The target was a DUF4148 domain-containing protein from Burkholderiales, or possibly one domain of it. The site was a helical surface mixing charged and polar side chains with small hydrophobic patches, and the binder was a nanobody. Every structure and outcome here was computed, with effects on binding predicted from modelled interfaces rather than measured.

Target sequence: MGVGVAHAQGVATPGVDQRQINQERRIEQGVASGQLTPREAARMQRQQNRVAAAEADAKADGRVTATERARLHAMQDRNSRRIHRQKHDRQRVR

Starting nanobody: QVQLVESGGGLAQAGGSLRLSCAASGRTSLIVTMAWFRQPPGKEREFVAAGDWNDGKTYYADSVKGRFTISRDNAKNTVYLQMNSLKPEDTAVYYCAARHLRPNTRPEVYRYWGQGTQVTVSS

Folding the sequences together gives this model.
């Protein structure tokens, strides 16, 4: 019997992967609803691509440490806040 | 508020050809990507081909590259999938999909979907 579960947990980042899908959907919905312009959406897609690149770099040596997982989630947290802010900037009252 | 309607599915012999159409209606002006996915019997939906309307580039799954061609008619908001050299493994329900962002192979990130059209390829 292989140790596929250990390999999947040692290299896999399923939480990061699901958050990438979720944030793509949030950007998509923002364009559909008019909350985001195409230019704003393109900027947010570039930020999403930076997380994907950092994920690939973290996986390149065959394992992802707890510190690397936390850093990826922190990047996603910042991106999530930017998506939220951009979708609601025109509705804010100062 | 985009509707997609596929047509052109049916029965074909191995080695034959079919042409699928996907007509888009509604608020189509912000659509960037139109794509084809397929769901073979008993399998998950998989990427087939996509076109990016901003830069005109097309993308294909390895399994169909060289045999299938995606194209569009902007005057009619219609995308086509020309399927040549059909194989029994191409048998599937074919779906048209669209989104406001650049092409992606994950079905979960597409916002608009057609109802699907059956393609059956016999040996």
């Amino acid at each position: 019997m292989g140790v596929g579960v250990a390999h999947a947990q040692g290299v896999a980042t399923p939480g990061v992967d699901q958050r990438q899908i979720n944030q793509e959907r949030r950007i998509e919905q923002g364009v559909a609803s008019g909350q985001l312009t195409p230019r704003e959406a393109a900027r947010m897609q570039r930020q999403q691509n930076r997380v994907a690149a950092a994920e690939a770099d973290a996986k390149a040596d065959g394992r992802v440490t707890a510190t690397e997982r936390a850093r990826l989630h922190a990047m996603q947290d910042r991106n999530s806040r930017r998506i939220h802010r951009q979708k609601h900037d025109r509705q804010r009252v100062r | 508020q985009v509707q997609l309607v596929e047509s052109g599915g049916g029965l074909a012999q191995a080695g034959g050809s079919l042409r699928l159409s996907c007509a888009a209606s509604g608020r189509t002006s912000l659509i960037v990507t139109m794509a084809w996915f397929r769901q073979p019997p008993g399998k998950e939906r998989e990427f087939v081909a996509a076109g990016d309307w901003n830069d005109g580039k097309t993308y294909y799954a390895d399994s169909v590259k060289g045999r299938f061609t995606i194209s569009r008619d902007n005057a009619k908001n219609t995308v086509y999938l020309q399927m040549n050299s059909l194989k029994p493994e191409d048998t599937a329900v074919y779906y048209c999909a669209a989104r406001h962002l650049r092409p992606n192979t994950r079905p979960e990130v597409y916002r608009y979907w057609g109802q699907g059209t059956q393609v059956t390829v016999s040996s």

Numbering runs sequentially along each chain, not by an antibody scheme. The site stretched from target Asp17 to Asn49, and the nanobody met it mainly through CDR3. Mutations were always in the binder, each round building on the parent, the best design so far.

Round 1 combined H100Y and E108D in CDR3. His100 lay against target Glu28, Val31 and Ala32, with a backbone hydrogen bond to Glu28, while Glu108 hydrogen-bonded to the backbone at target Arg25. The model said the pair left the interface about as strong, and the parent stayed. Tyr100 reproduced the histidine's contacts, and Asp108 kept its bond while touching target Ile21, consistent with ring replacing ring and acid replacing acid.

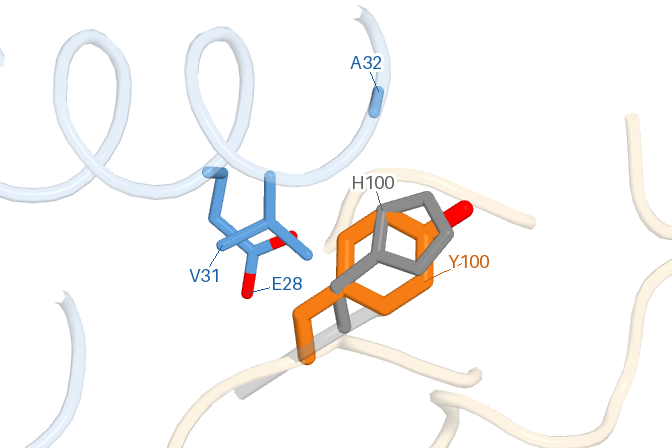
H100Y beside target Glu28, Val31 and Ala32, with the old side chain gray, the new one orange and target residues blue. Dashes in these pictures mark polar contacts in a single prediction; the description keeps to bonds found in a majority of the models.

Round 2 tried L30M in CDR1, where the leucine grazed target Val31 and Pro38. The predicted outcome was no real change in binding, so it was not kept. Methionine settled against Pro38, but exchanging similar hydrophobic side chains at the rim probably mattered little.

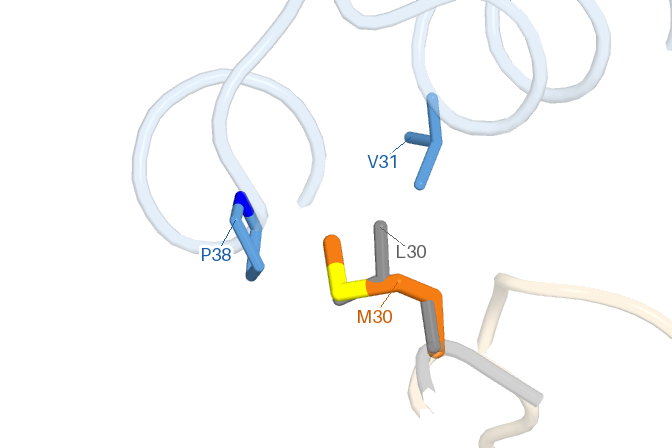
L30M with target Val31 and Pro38.

Round 3 paired R111N with Y112F at the end of CDR3. Arg111 rested on target Glu28 and Ala32, which Tyr112 only brushed. With both introduced, binding was expected to weaken, and they were dropped. Neither replacement reached Ala32, although binder His100 gained a hydrogen bond to Glu28. The shorter side chain or the missing hydroxyl could have been responsible.

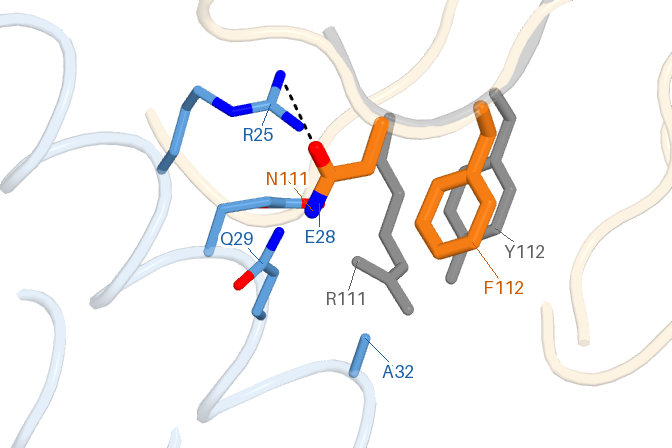
R111N and Y112F near target Arg25, Glu28, Gln29 and Ala32.

Round 4 changed that lightly touching tyrosine alone, with Y112S. The prediction was a far worse binder, and the parent stood. The variant could not be placed reliably on the target. Such faint contacts do not explain the loss; I suspect the ring supported the conformation of CDR3.

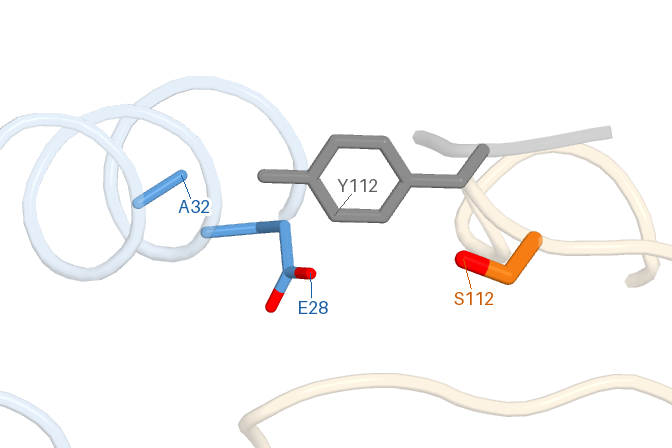
Y112S with target Glu28 and Ala32.

Round 5 brought L101S and R106P. Leu101 nestled among target Ile27, Glu28 and Gln45, with a backbone hydrogen bond to Glu28, and Arg106 leaned on target Ile21. The model said these greatly weakened the interface, and both were discarded. No dependable pose emerged. Serine would fill little of the leucine's space, and proline could have distorted the loop.

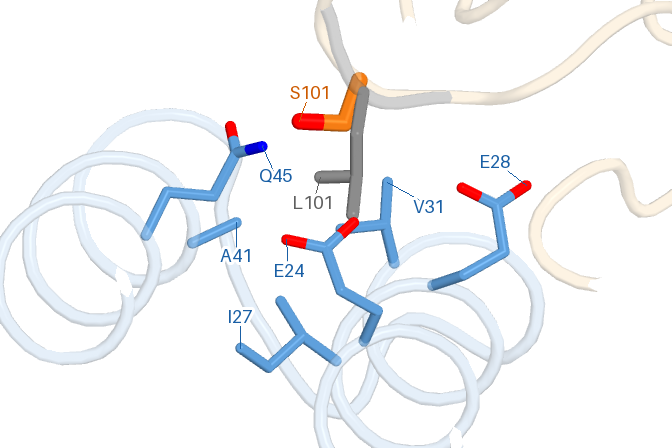
L101S laid onto the parent's pose, among target Ile27, Glu28, Ala41 and Gln45.

Round 6 used R106N and R111F, replacing the arginines that met target Ile21 and target Glu28 and Ala32, respectively. The computed outcome was a loss of binding, leaving the parent in place. Phe111 added target Gln29 to its contacts, but Asn106 hardly reached Ile21. Uncovering that isoleucine was a plausible cost, though neither mutation was isolated.

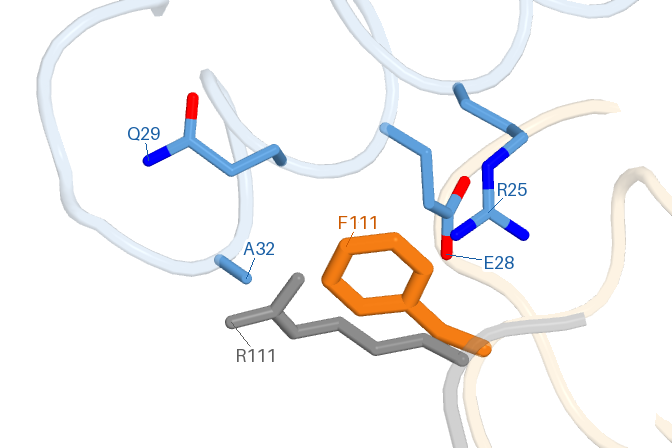
R111F with target Arg25, Glu28, Gln29 and Ala32.

Round 7 joined L101E, at the leucine between target Ile27, Glu28 and Gln45, to R111T, at the arginine over Glu28 and Ala32. With these in the binder, predicted binding fell sharply, and neither was retained. The model found no convincing arrangement. A carboxylate beside target Glu24 and Glu28 was the likelier problem, since it would face repulsion in a partly hydrophobic recess.

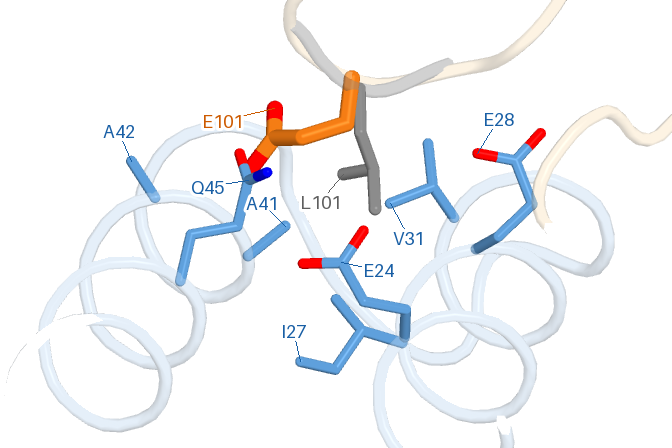
L101E superimposed on the parent's pose, near target Glu24, Ile27, Glu28 and Gln45.

Round 8 made R99E and E108Y. Arg99, in CDR3, formed salt bridges with target Glu24 and Glu28, and Glu108 had its backbone hydrogen bond with target Arg25. This gave a much poorer predicted binder, also set aside. Its position on the target was uncertain. Reversing the charge at 99 presumably turned attraction into repulsion, though the bulky tyrosine may have contributed.

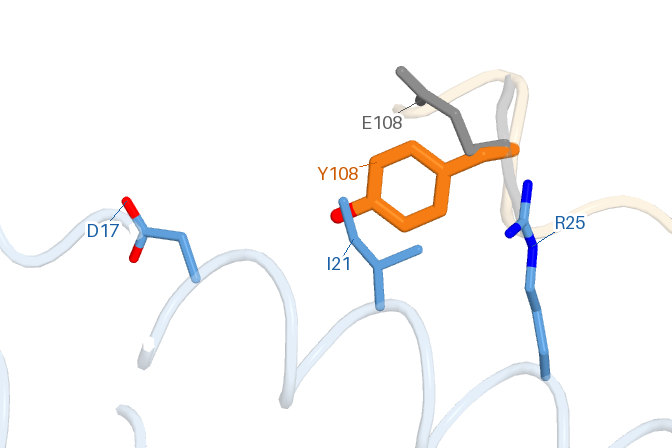
E108Y laid onto the parent's pose, with target Asp17, Ile21 and Arg25.

Round 9 combined R27P with H100Y. Binder Arg27, in CDR1, had no persistent target contact, while His100 covered target Glu28, Val31 and Ala32. The model said the pair strengthened the interface, and it became the parent. Pro27 made no steady contact either, and Tyr100 had the histidine's partners, so the contacts did not explain the gain. The larger ring may have covered that patch better, though it had brought no gain alongside E108D.

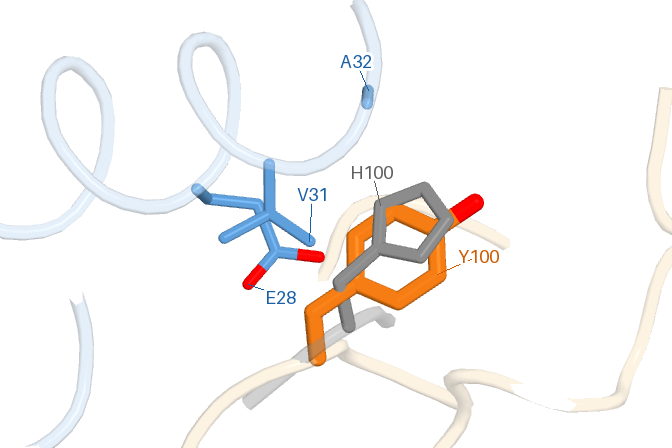
H100Y against target Glu28, Val31 and Ala32.

Round 10 tested R99H and N104R. Arg99 bridged target Glu24 and Glu28, and Asn104, also in CDR3, just skimmed Glu24. The predicted outcome was a large loss of binding, and the parent was unchanged. There was no trustworthy pose to inspect. Histidine, shorter and mostly neutral, would probably be a poor partner for the glutamates.

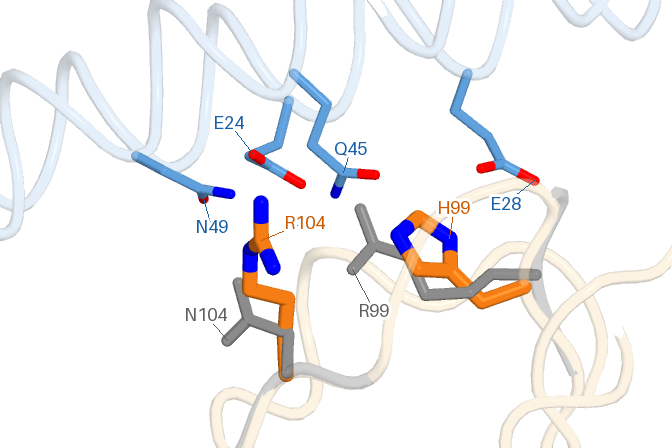
N104R and R99H placed on the parent's pose, with target Glu24, Glu28, Gln45 and Asn49.

Round 11 made P27R, reverting a residue without stable target contact, together with R99K at the arginine bridging target Glu24 and Glu28. With both introduced, binding was expected to improve, and this became the parent, now carrying R99K and H100Y. Lys99 kept the salt bridges and also lay against Glu28. Binder Leu101 reached target Ala41 and binder Asn104 hydrogen-bonded to Glu24, while Arg111 left Glu28. Since Arg27 still made no steady contact, the lysine was the likelier cause, perhaps letting the loop seat better.

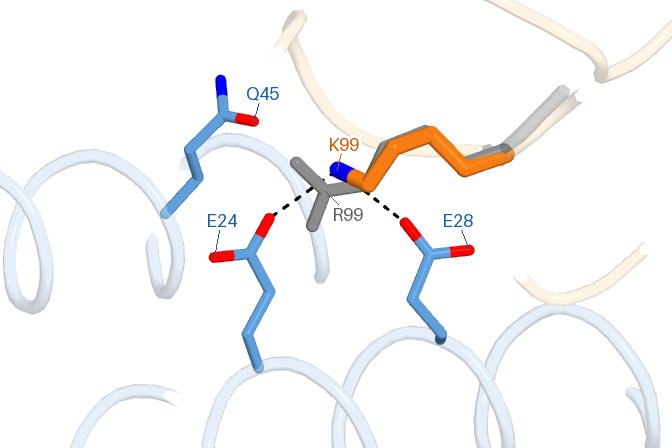
R99K with target Glu24, Glu28 and Gln45.

Round 12 paired Y100F and L101V. Tyr100 covered target Glu28, Val31 and Ala32, and Leu101 now touched target Glu24, Ile27, Glu28, Ala41 and Gln45. The prediction was a far worse binder, which was not pursued. The backbone bonds to Glu28 survived, but neither side chain rested against it, and valine also lost Glu24 and Ile27. Valine seemed too short to fill the recess and had no polar group to compensate, though the tyrosine's hydroxyl may also have been missed.

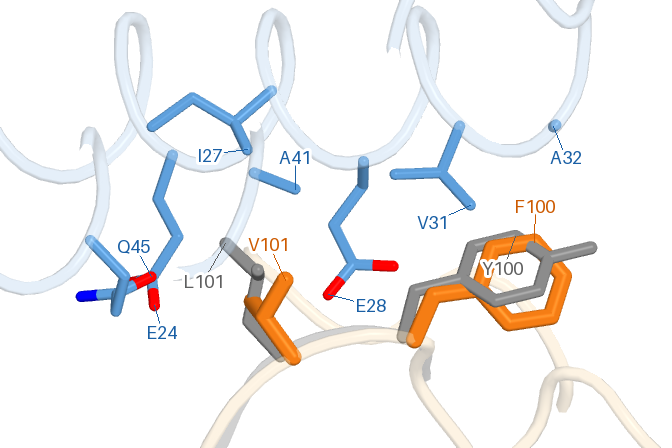
L101V and Y100F among target Glu24, Ile27, Glu28, Val31, Ala32, Ala41 and Gln45.

Round 13 tried R111L alone, where the arginine now rested only on target Ala32. The model said the interface held about the same, so the parent stayed. Leu111 lay against target Glu28 and Gln29 instead, and binder Tyr110 gained a backbone hydrogen bond with target Arg25. Positive charge at 111 therefore appeared dispensable in this parent.

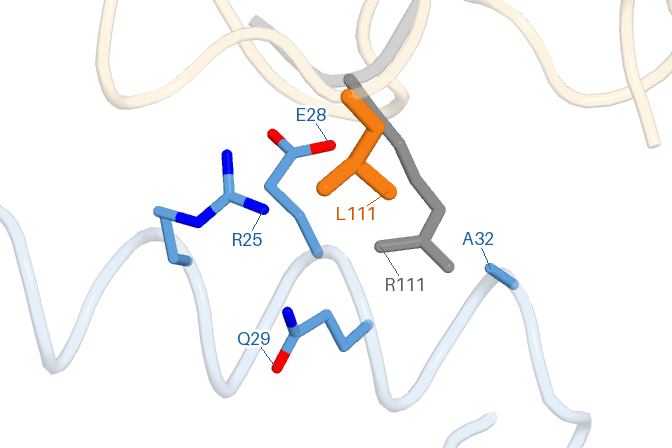
R111L beside target Arg25, Glu28, Gln29 and Ala32.

Round 14 combined L30W and N104R. Leu30 lightly touched target Val31 and Pro38, and Asn104 hydrogen-bonded to target Glu24. The computed outcome was weaker binding, and both were dropped. Yet Trp30 sat against Val31 and Pro38, while Arg104 formed a salt bridge with Glu24 and a hydrogen bond to target Asn49. These contacts did not account for the loss; accommodating the larger side chains may have carried a cost.

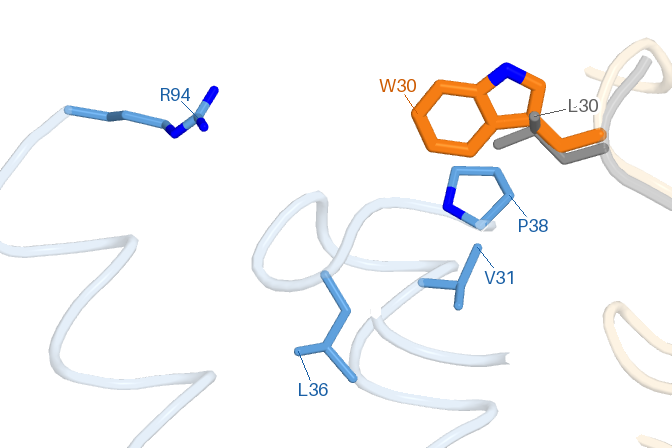
L30W near target Val31, Leu36 and Pro38.

Round 15 made L101T and R102A. Leu101 filled the recess around target Ile27, and its CDR3 neighbour Arg102 had a backbone hydrogen bond with target Gln45. With these substitutions, binding was predicted to stay about the same, and the parent remained. Thr101 lost Glu24 and Ile27 but added hydrogen bonds to Glu28 and Gln45, while Ala102 scarcely met Gln45. Threonine is about valine's size, so its hydroxyl may have repaid the lost packing, or removing Arg102 may have offset a loss.

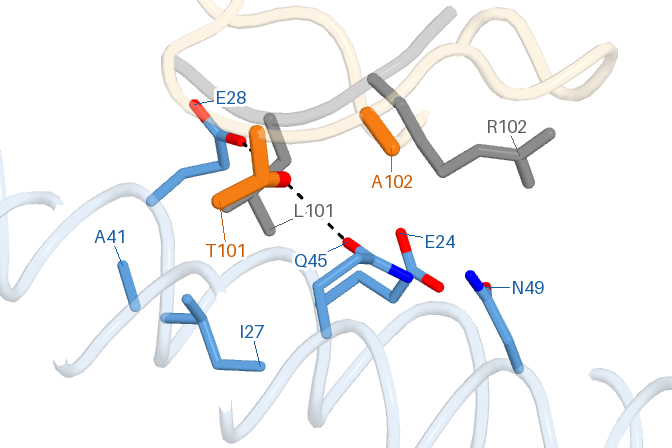
L101T and R102A with target Glu24, Ile27, Glu28, Ala41, Gln45 and Asn49.

Round 16 used Y100L and R102Y, replacing the ring over target Glu28, Val31 and Ala32 and the arginine bonded to target Gln45. The result was a worse predicted binder, not carried forward. Leu100 kept the same partners, and Tyr102 added packing against Gln45 and Asn49 and a hydrogen bond to Asn49. However, binder Lys99 lost its salt bridge to Glu28, and Leu101 its backbone bond there, suggesting a loosened hold on that glutamate.

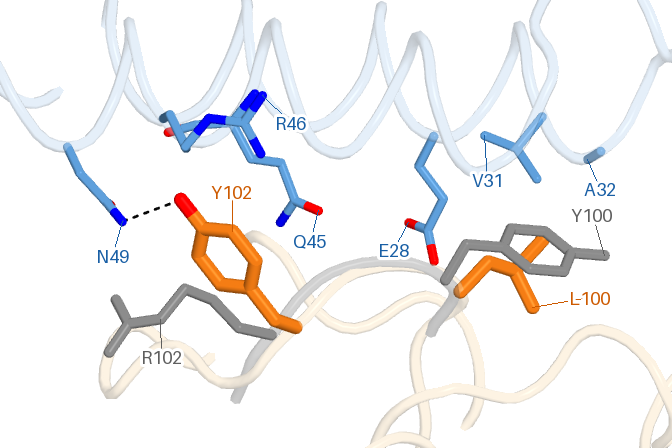
Y100L and R102Y near target Glu28, Val31, Ala32, Gln45 and Asn49.

Round 17 paired K99H with Y100S. Lys99 bridged target Glu24 and Glu28, and Tyr100 lay across Glu28, Val31 and Ala32. The model said the interface was severely weakened, and the parent stood. No reliable binding mode was found, plausibly because the positive charge and the covering ring disappeared together.

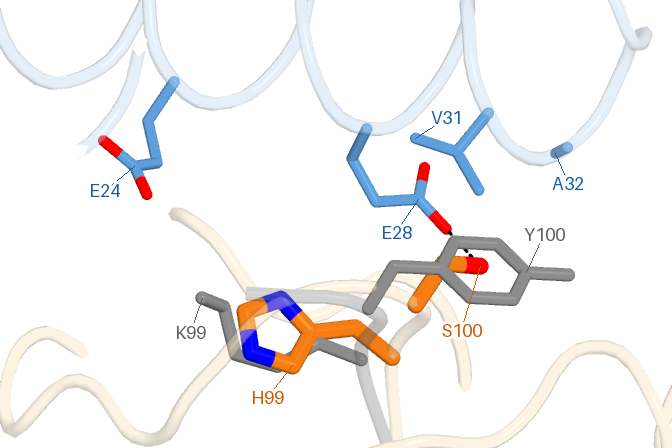
Y100S and K99H with target Glu24, Glu28, Val31 and Ala32.

Round 18 tested R102E alone, at the arginine with the backbone hydrogen bond to target Gln45. The predicted outcome was a gain in binding, and the mutation was kept. Glu102 lay along Gln45 and hydrogen-bonded to target Asn49, although binder Lys99 gave up its salt bridge with Glu24. A carboxylate accepts hydrogen bonds well from amides, and may also have suited this arginine-rich stretch of the target better than another positive charge.

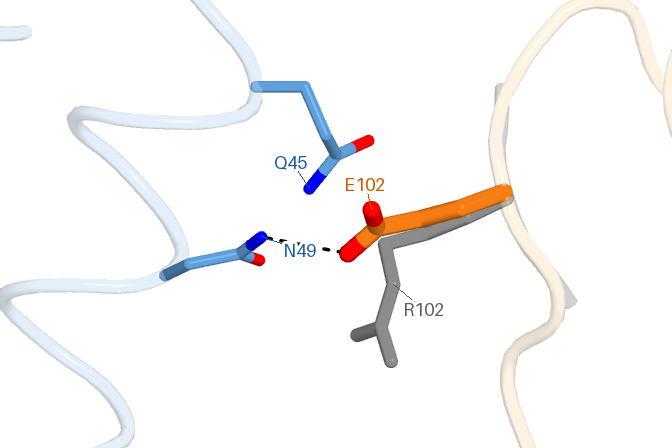
R102E with target Gln45 and Asn49.

That design, carrying R99K, H100Y and R102E, was the best overall. It was predicted to bind far better than the starting nanobody, with moderate confidence in the modelled interface.

Final nanobody: QVQLVESGGGLAQAGGSLRLSCAASGRTSLIVTMAWFRQPPGKEREFVAAGDWNDGKTYYADSVKGRFTISRDNAKNTVYLQMNSLKPEDTAVYYCAAKYLEPNTRPEVYRYWGQGTQVTVSS

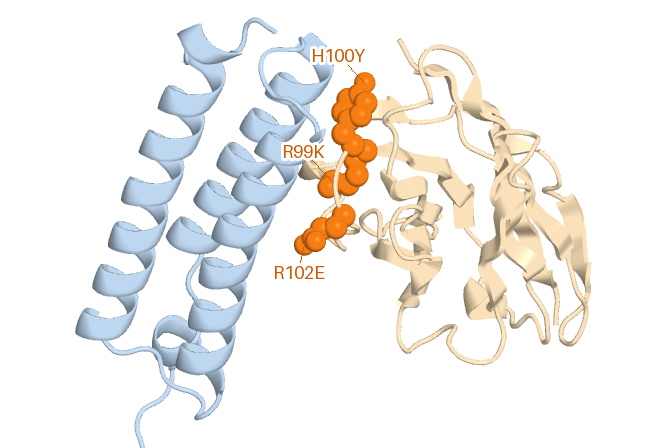
The whole final complex, with the target pale blue, the binder pale orange and side chains that differ from the start as orange spheres.

The predictions favored a CDR3 organized around target Glu28. Binder position 99 wanted a long, positive side chain to pair with it, with lysine in the best design. Position 100 favored a ring, tyrosine in particular, over target Val31 and Ala32. Position 101 suited leucine reaching target Ile27, Ala41 and Gln45, although hydrogen-bonding threonine was tolerated alongside R102A. At 102, glutamate facing target Gln45 and Asn49 gave the only predicted gain traceable to a lone mutation.

Around that core, the final model had binder Asn104 hydrogen-bonded to target Glu24, binder Arg106 salt-bridged to target Asp17, and binder Arg106, Glu108 and Val109 gathered around target Ile21. Position 111 accepted arginine or leucine, while Tyr112 was worth keeping despite its slight contact.

The predictions argued against serine at 112 and, less firmly because the mutations came in pairs, against glutamate or histidine at 99, serine or leucine at 100, and serine, valine or glutamate at 101. Extra contacts at the rim did not by themselves improve predicted binding, and designs that loosened the hold of residues 99 to 101 on Glu28 generally fared worse.